Designing a nanobody against ribosomal protein bL21

The surface this nanobody covers on bL21, a protein of the bacterial large ribosomal subunit, is made mostly of beta strands, with loop residues along one side. It mixes nonpolar side chains with polar and charged ones. All structures and outcomes described here are computed predictions, and none comes from an assay.

Target sequence: MYAIVSIGGQQFKVEKERKIFVNRLKAKEGSTVDFDQVLMIDNDGEVKIGTPVIEGAKVTAKVLSHLKGDKVIVFKKKRRKGYRKKNGHRQYLSQIQIENIEG

Starting nanobody sequence: QVQLQESGGGLVQAGGSLRLSCAASGTTDSIFLMGWYRQAPGKERELVASILSDGRTNYADSVKGRFTISRDNAKNTVYLQMNSLKPEDTAVYYCAVLFEIVEEPGKFPLYWGQGTQVTVSS

Folding the sequences together gives this model.
């Protein structure tokens, strides 16, 4: 069983017990968070696809740690001069562990 | 600069057939999930058919047995063969694609096409 969930504006494929890195969450380490922007669930061949979100579905995860990640390189079709800052130069991330996929 | 090019829509009489195509370009990323959605005037958008990268398909009950989704991985293209068309199939049909980005594991960007009109007359 897996889901595609939107977290922090990005879409992730998640499974129970899987650890992923997402954009920094405000929740404390050790706390549990819910994500309700579930785009798809595949339950052993039974696929539900939202338009774009599956109403009533959620992904529950535990916040394991907060950390600095590597630099994010963004390629855009059009670049603004003077607006691409290297302020801090690191993407702040949270590592989370998926506890449950409900839907 | 990912681009989705939809084609194959048009006007057809009830009982007729159309074949929609959705070609993805501007990326070397793999298609994880491709789907056809439709929206009739005054109605909510609904899933018509979808196909996963492993070939599994899903169909709305209203189109089972009449529509067939398929893909050509070499051309990054998905097809929707629509047979035995009914006036209630009249809608704008949209292609939606989730890509899998190898260089950024776990990221699946979603793109939508601009839509193609299908009109089924009595």
């Amino acid at each position: 069983m897996y889901a595609i969930v939107s977290i922090g504006g990005q879409q992730f494929k998640v499974e129970k017990e899987r650890k992923i890195f997402v954009n920094r969450l405000k929740a404390k380490e050790g706390s549990t968070v819910d994500f309700d922007q579930v785009l798809m669930i595949d339950n052993d061949g039974e696929v539900k696809i939202g338009t774009p979100v599956i109403e009533g579905a959620k992904v529950t995860a535990k916040v394991l740690s907060h950390l600095k990640g590597d630099k994010v390189i963004v390629f855009k079709k059009k670049r603004r001069k003077g607006y691409r800052k290297k302020n801090g130069h690191r993407q702040y991330l949270s590592q989370i562990q998926i506890e449950n996929i409900e839907g | 600069q990912v681009q989705l090019q939809e084609s194959g829509g048009g006007l057809v009489q009830a009982g007729g057939s159309l074949r929609l195509s959705c070609a993805a370009s501007g990326t070397t990323d793999s298609i994880f999930l491709m789907g056809w959605y439709r929206q009739a005037p005054g109605k909510e958008r609904e899933l018509v058919a979808s196909i996963l990268s492993d070939g599994r398909t899903n169909y709305a009950d209203s189109v089972k047995g009449r529509f067939t989704i398929s893909r050509d991985n070499a051309k990054n293209t998905v097809y929707l063969q629509m047979n035995s068309l009914k006036p209630e199939d009249t809608a704008v049909y949209y292609c939606a694609v989730l890509f899998e980005i190898v260089e950024e594991p776990g990221k699946f960007p979603l793109y939508w096409g601009q839509g193609t009109q299908v009109t089924v007359s009595s």

Residues are numbered sequentially along each chain, without an antibody numbering scheme. In the starting model, the binder's CDR1 rests Phe32 against target Tyr2, Ile4 and Met40, and Leu33 against target Ile49. In CDR2, Leu52 meets target Met40, and Arg56 forms a salt bridge with target Asp42. Framework Leu47 also touches target Ile49, while Tyr37 lies against target Thr51 and hydrogen bonds to the backbone of target Gly50. In CDR3, Phe108 contacts target Ile4 and Lys13 and makes a backbone hydrogen bond with target Gln11. Each mutant is built on the current lead, initially this design, and compared with it.

The first mutant, N58V + F99Y + G106S, is predicted to be beneficial. In CDR2, Asn58 only grazes target Val47, whereas valine sits against both Val47 and Ile49, a natural pairing of nonpolar groups. In CDR3, Gly106 brushes target residues 11 to 13, while Ser106 makes a backbone-to-backbone hydrogen bond with Lys13, perhaps because serine leaves the loop less flexible. Neither residue at binder position 99 keeps a steady target contact. The credit cannot be divided, and all three changes pass into the current lead.

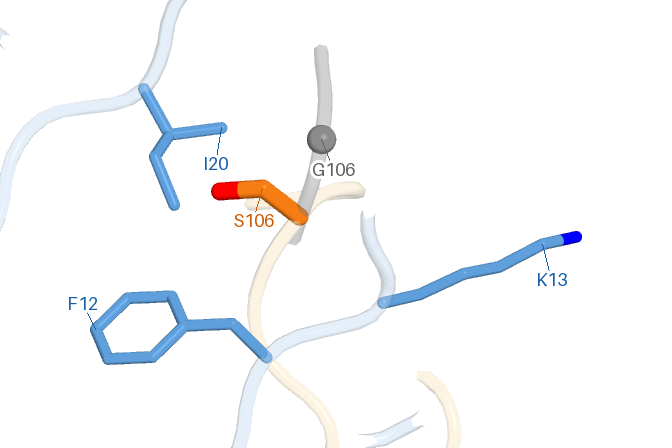
G106S is shown near target Phe12, Lys13 and Ile20, with the old side chain in gray, the new one in orange and the target's residues in blue. Throughout, dashed lines are the polar contacts of just the one model drawn; the discussion ignores those that don't recur across predictions.

With S106K + F108Y, computed binding goes down. Lys106 loses the backbone bond to target Lys13 and only skims Gln11. Tyr108 keeps its backbone bond to target Gln11 and contacts Gln11, Phe12 and Lys13, but leaves Ile4, while binder Lys107 comes away from target Phe12. The added hydroxyl may be unwelcome near Ile4, or the new lysine may disturb the loop beside a positively charged target residue.

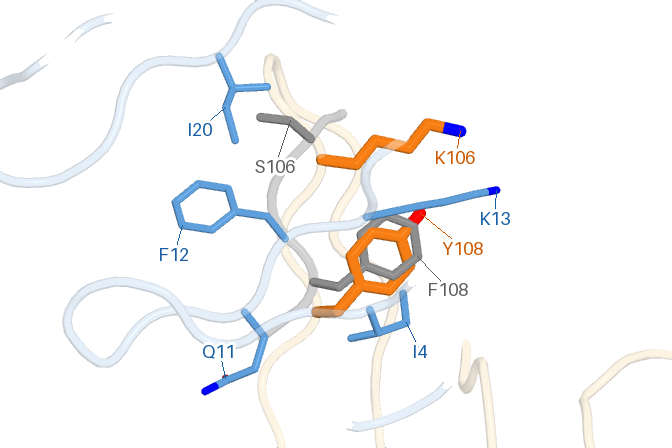
S106K + F108Y is shown with target Ile4, Gln11, Phe12, Lys13 and Ile20.

V58N + S106G restores two starting residues and underperforms in silico by a wide margin. The mutant cannot be placed reliably on the target. It gives up the valine that covers target Val47 and Ile49 and the serine whose backbone bonds to target Lys13. Since Tyr99 remains, the earlier gain appears to need at least one of those two residues.

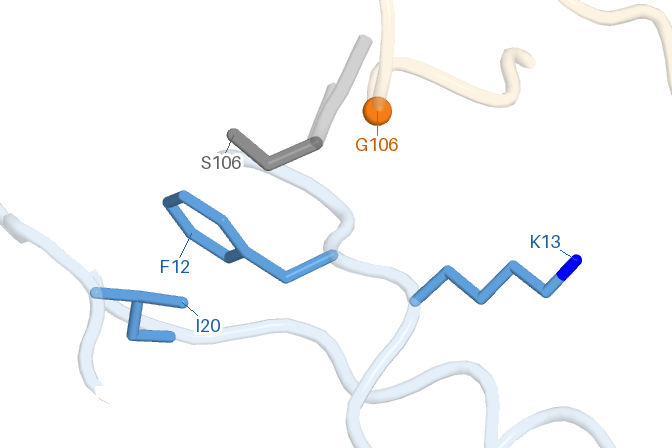
S106G is shown beside target Phe12, Lys13 and Ile20.

For R56H + F108R, predicted binding is much weaker, and no dependable binding geometry emerges. In the current lead, Arg56 pairs with target Asp42 and hydrogen bonds to the backbone of target Gly45. Histidine is shorter and mostly uncharged, so it is unlikely to do both. Arg108, meanwhile, would bring a positive charge toward the target's nonpolar Ile4 and positive Lys13. Either change could be responsible.

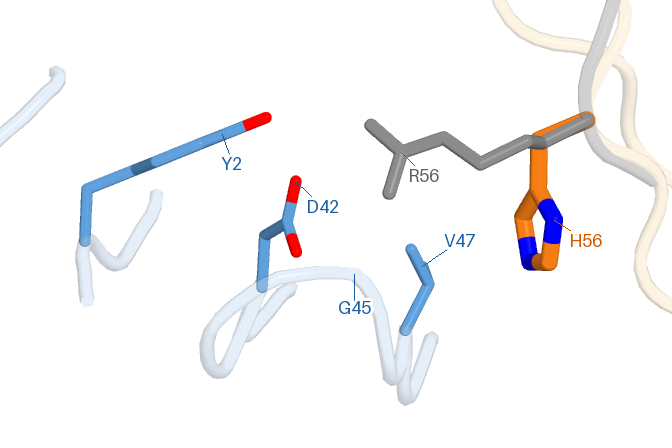
R56H is laid onto the current lead's pose, with target Tyr2, Asp42, Gly45 and Val47.

On its own, S106D is predicted to be neutral. Aspartate retains the backbone bond to target Lys13, adds a salt bridge with target Arg18 and touches target Ile20. The extra contacts bring no clear return, possibly because an exposed charge pair gains little over being surrounded by water. Ser106 stays.

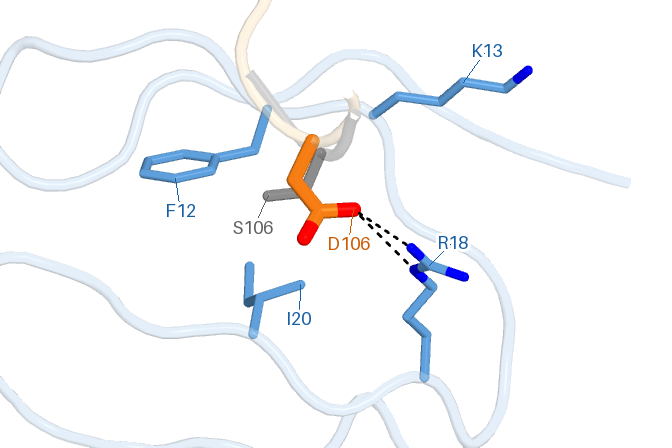
S106D is shown with target Phe12, Lys13, Arg18 and Ile20.

L33A + E103Y + S106T is expected to hurt badly, and the model settles on no trustworthy arrangement. In the current lead, Leu33 only lightly touches target Met40 and Ile49, and Glu103 has no lasting target contact, so their contacts explain little. Alanine may remove support for neighboring binder residues, or the branched threonine may disfavor the backbone shape that meets target Lys13.

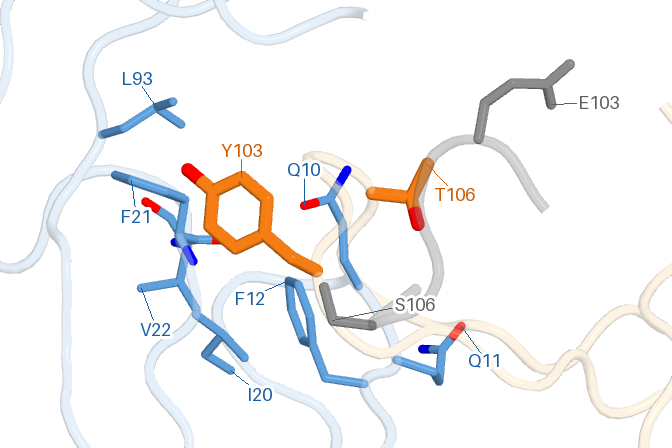
E103Y and S106T are laid onto the current lead's pose, near target residues including Gln11, Phe12 and Ile20.

Next is S50N + K107R + F108P, for which predicted binding is weaker and the placement uncertain. In the current lead, CDR2 Ser50 grazes target Ile49, and Lys107 lies against target Phe12. Asparagine would put a larger polar group by that isoleucine. Proline has no backbone NH to donate and little reach, so it could compromise both the bond to target Gln11 and the contact with Ile4, though its effect is not isolated.

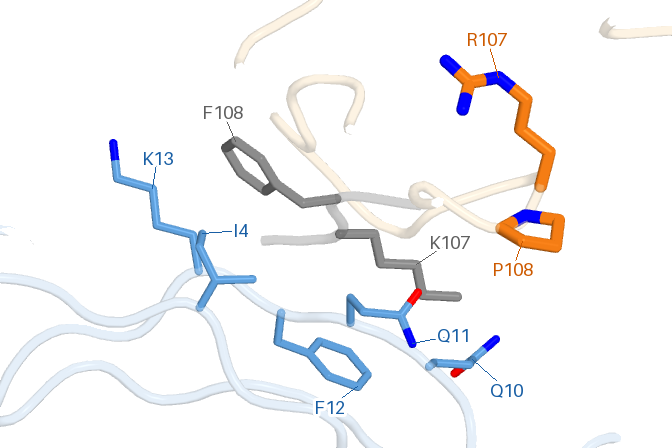
K107R and F108P are laid onto the current lead's pose, with target Ile4, Gln10, Gln11, Phe12 and Lys13.

Computed binding goes down sharply with R56N + V58S + L110Q, again without a reliable model of the complex. Asn56 lacks the charge to pair with target Asp42, and Ser58 offers little nonpolar surface to target Val47 and Ile49. Gln110 replaces a CDR3 leucine that rests on target Gln11 and bonds to it through the binder's backbone. With three contacts altered together, the loss cannot be assigned to one.

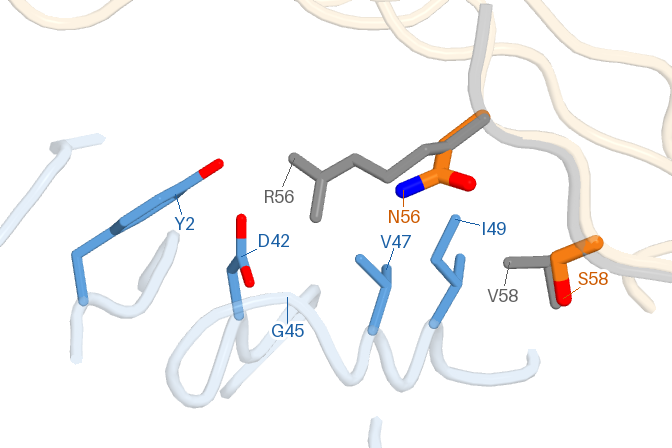
R56N and V58S are laid onto the current lead's pose, with target Tyr2, Asp42, Gly45, Val47 and Ile49.

The pair S106G + F108N is predicted to be strongly deleterious, and its position on the target is unresolved. Both changes fall where CDR3 bonds to the backbone of target Gln11 and Lys13. Glycine probably loosens this stretch, while the small, polar asparagine is a poor substitute for a phenyl ring against target Ile4.

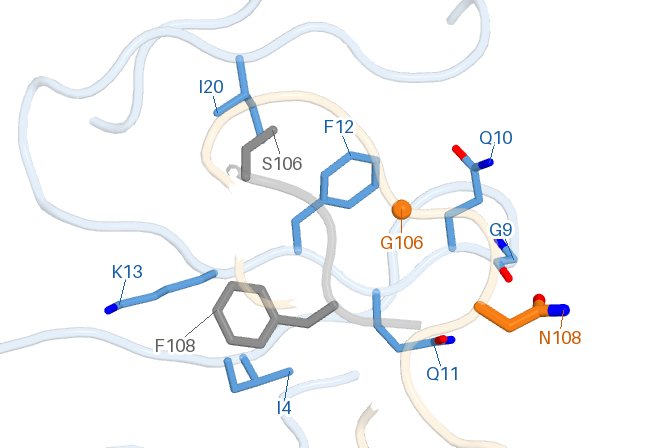
S106G + F108N is laid onto the current lead's pose, near target residues including Ile4, Gln11, Phe12 and Lys13.

V58M + F108R underperforms in silico. Met58 still covers target Val47 and Ile49, but Arg108 loses Ile4, Lys13 and the backbone bond, keeping just a glancing contact with Gln11. The binder shifts: Pro105 reaches target Gln10 and Leu110 reaches target Pro52, while Phe32 leaves target Tyr2, Leu52 leaves target Met40, and Arg56 loses its bond to target Gly45. The contacts point to the arginine as the likelier cause, although the longer methionine could contribute.

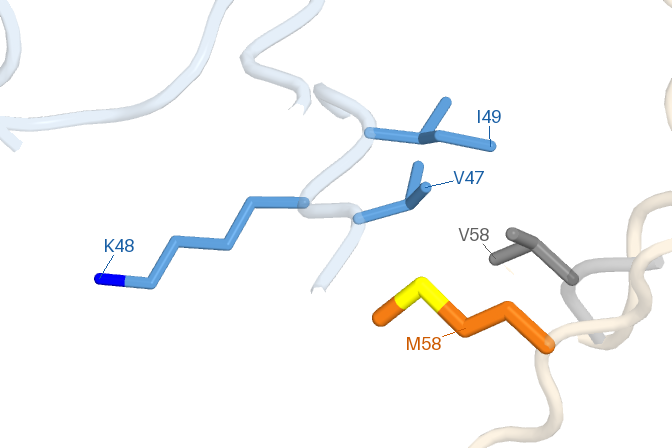
V58M is shown with target Val47, Lys48 and Ile49.

K107R + F108A is expected to hurt, and yields no well-supported binding geometry. Alanine removes the ring that spans target Ile4 and Lys13, probably leaving a gap. Arginine keeps the charge of Lys107 but may fit differently on target Phe12. Because K107R has only appeared alongside a change at position 108, its own effect is unknown.

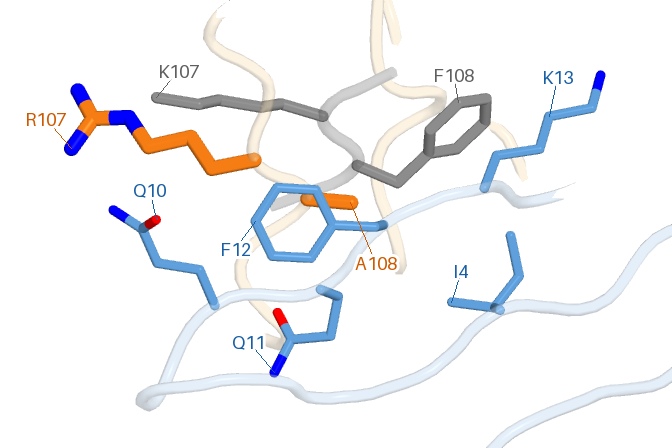
K107R + F108A is shown with target Ile4, Gln10, Gln11, Phe12 and Lys13.

The single change L52Y makes predicted binding much weaker. Leu52 nestles against target Met40 and Val47 in the current lead, whereas the tyrosine mutant finds no convincing placement. A long, rigid ring ending in a hydroxyl is plausibly too large or too polar for this nonpolar spot.

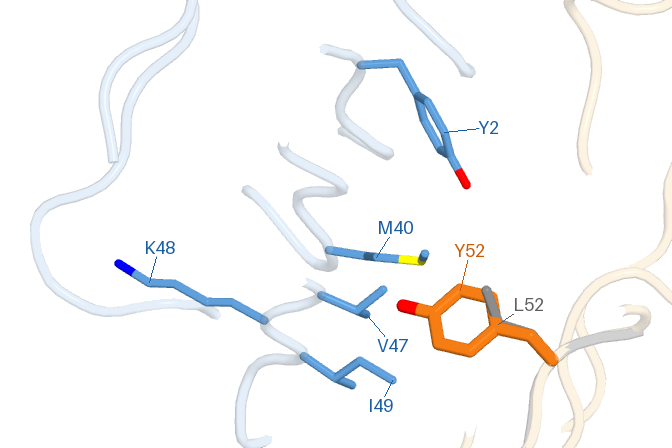
L52Y is laid onto the current lead's pose, with target Tyr2, Met40, Val47, Lys48 and Ile49.

With L52F + S106V, computed binding goes down. Phe52 keeps the contacts with target Met40 and Val47, so a ring can be accommodated here, but Val106 loses the backbone bond to target Lys13 and only brushes Gln11. Binder Arg56 loses its bond to target Gly45, and Pro105 replaces Lys107 against target Phe12. Framework Glu44 also approaches the like-charged target Glu55. Bulk at position 52, branching at position 106, or both may be unsettling the fit.

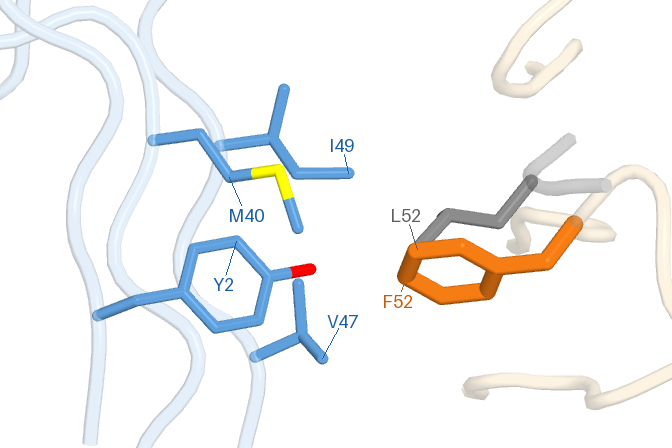
L52F is shown with target Tyr2, Met40, Val47 and Ile49.

The mutant S50V + F108M outperforms the current lead in silico. Val50 makes a full nonpolar contact with target Ile49, which serine only grazed. Met108 preserves the contacts with target Ile4 and Lys13 and the backbone bond to Gln11, and now lies against Gln11 as well, suggesting that this site needs nonpolar bulk but not necessarily a ring. Binder Glu100 also gains a salt bridge with target Lys13. Neither change is tested alone, and both are carried forward.

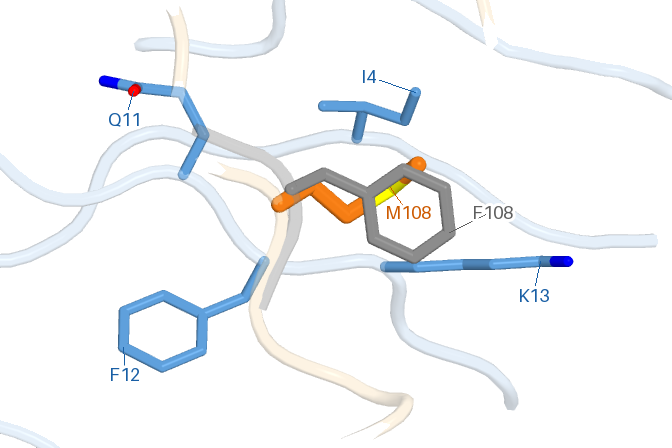
F108M is shown with target Ile4, Gln11, Phe12 and Lys13.

P109H, in CDR3, is expected to help. Histidine, like proline, makes only a faint contact with target Gln11, so its own contacts do not explain the gain. The neighboring Met108 now reaches target Phe12, which hints that releasing proline's backbone constraint lets the loop settle closer. His109 joins the current lead.

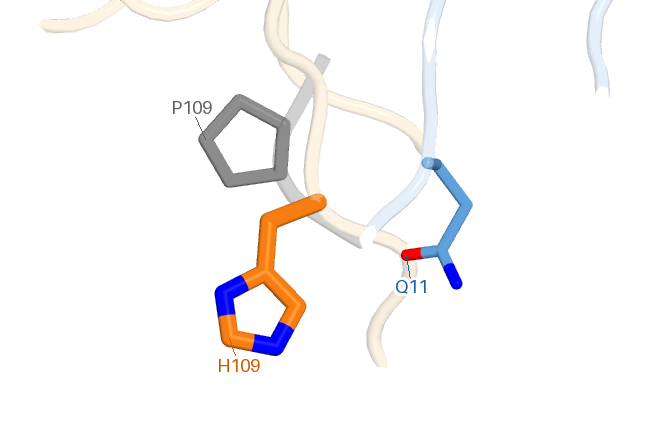
P109H is shown beside target Gln11.

After T57I, in CDR2, predicted binding is essentially unchanged. Neither side chain holds a steady target contact. The adjacent Arg56 picks up a contact with target Val47 without evident benefit, and Thr57 is retained.

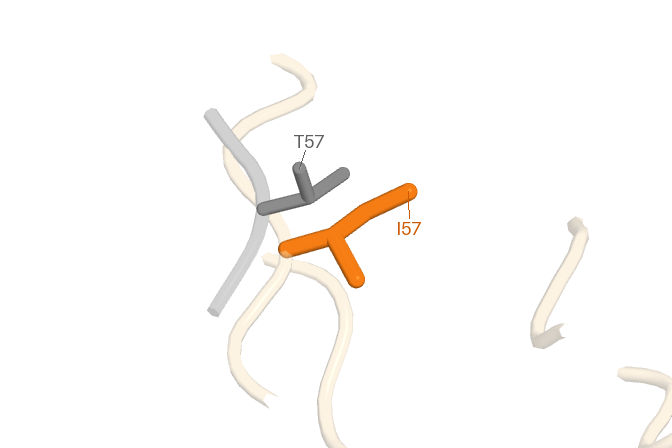
T57I is shown with no target residue close enough to draw.

I31V, in CDR1, is predicted to be neutral. Neither isoleucine nor valine engages the target consistently, so removing one carbon probably matters little to the interface. Ile31 is kept.

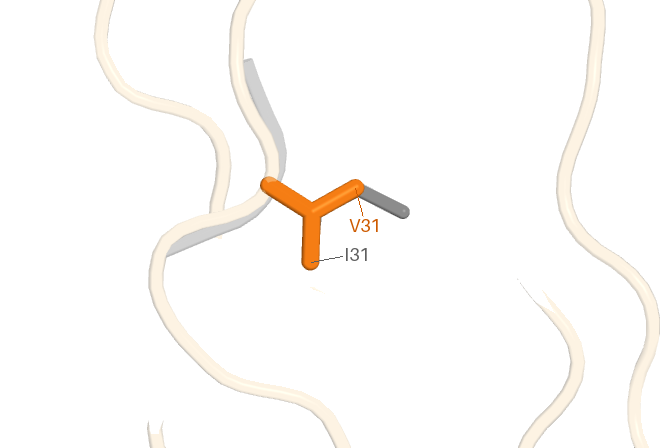
I31V is shown alone, as no target residue lies near enough to draw.

The best design overall carries S50V + N58V + F99Y + G106S + F108M + P109H. Its predicted binding is much stronger than that of the starting nanobody, though confidence in the modelled interface is only moderate.

Final nanobody sequence: QVQLQESGGGLVQAGGSLRLSCAASGTTDSIFLMGWYRQAPGKERELVAVILSDGRTVYADSVKGRFTISRDNAKNTVYLQMNSLKPEDTAVYYCAVLYEIVEEPSKMHLYWGQGTQVTVSS

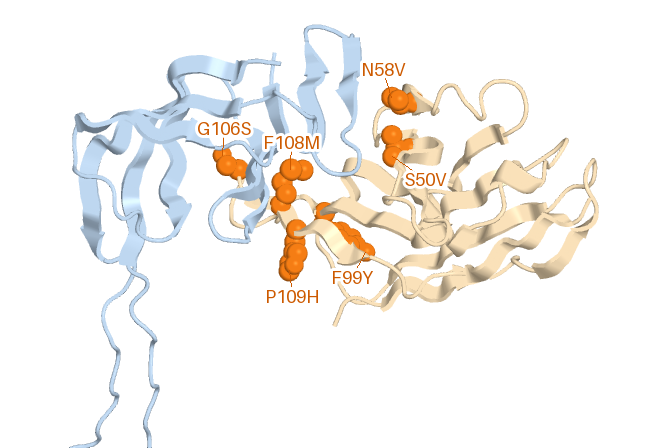
The whole final complex is shown with the target in pale blue, the binder in pale orange and the side chains that differ from the start as orange spheres.

The predictions favor a binder that covers the target's nonpolar strand residues with well-sized nonpolar side chains. Binder Val50, Val58 and Leu47 gather around target Ile49, with Val58 also on Val47. Leu52 meets target Met40, and Phe32 spans target Tyr2, Ile4 and Met40. Around this patch, the models retain a long, positive Arg56 for target Asp42, and framework Tyr37 and Trp112 against the target loop from Gly50 to Pro52.

They also favor a CDR3 that follows target Gln11 to Lys13, held by backbone hydrogen bonds from binder positions 106, 108 and 110. Serine or aspartate suits position 106, a large nonpolar residue such as methionine or phenylalanine suits 108, and histidine is preferred to proline at 109. Leu98, Lys107 and Leu110 add side-chain contacts along this strand, and Glu100 pairs with target Lys13.

The clearest change to avoid is tyrosine at binder position 52. On weaker evidence, drawn from combined changes, the predictions also disfavor small, polar or charged residues and proline at 108, polar residues at 58, the loss of Arg56, and glycine, lysine or beta-branched residues at 106.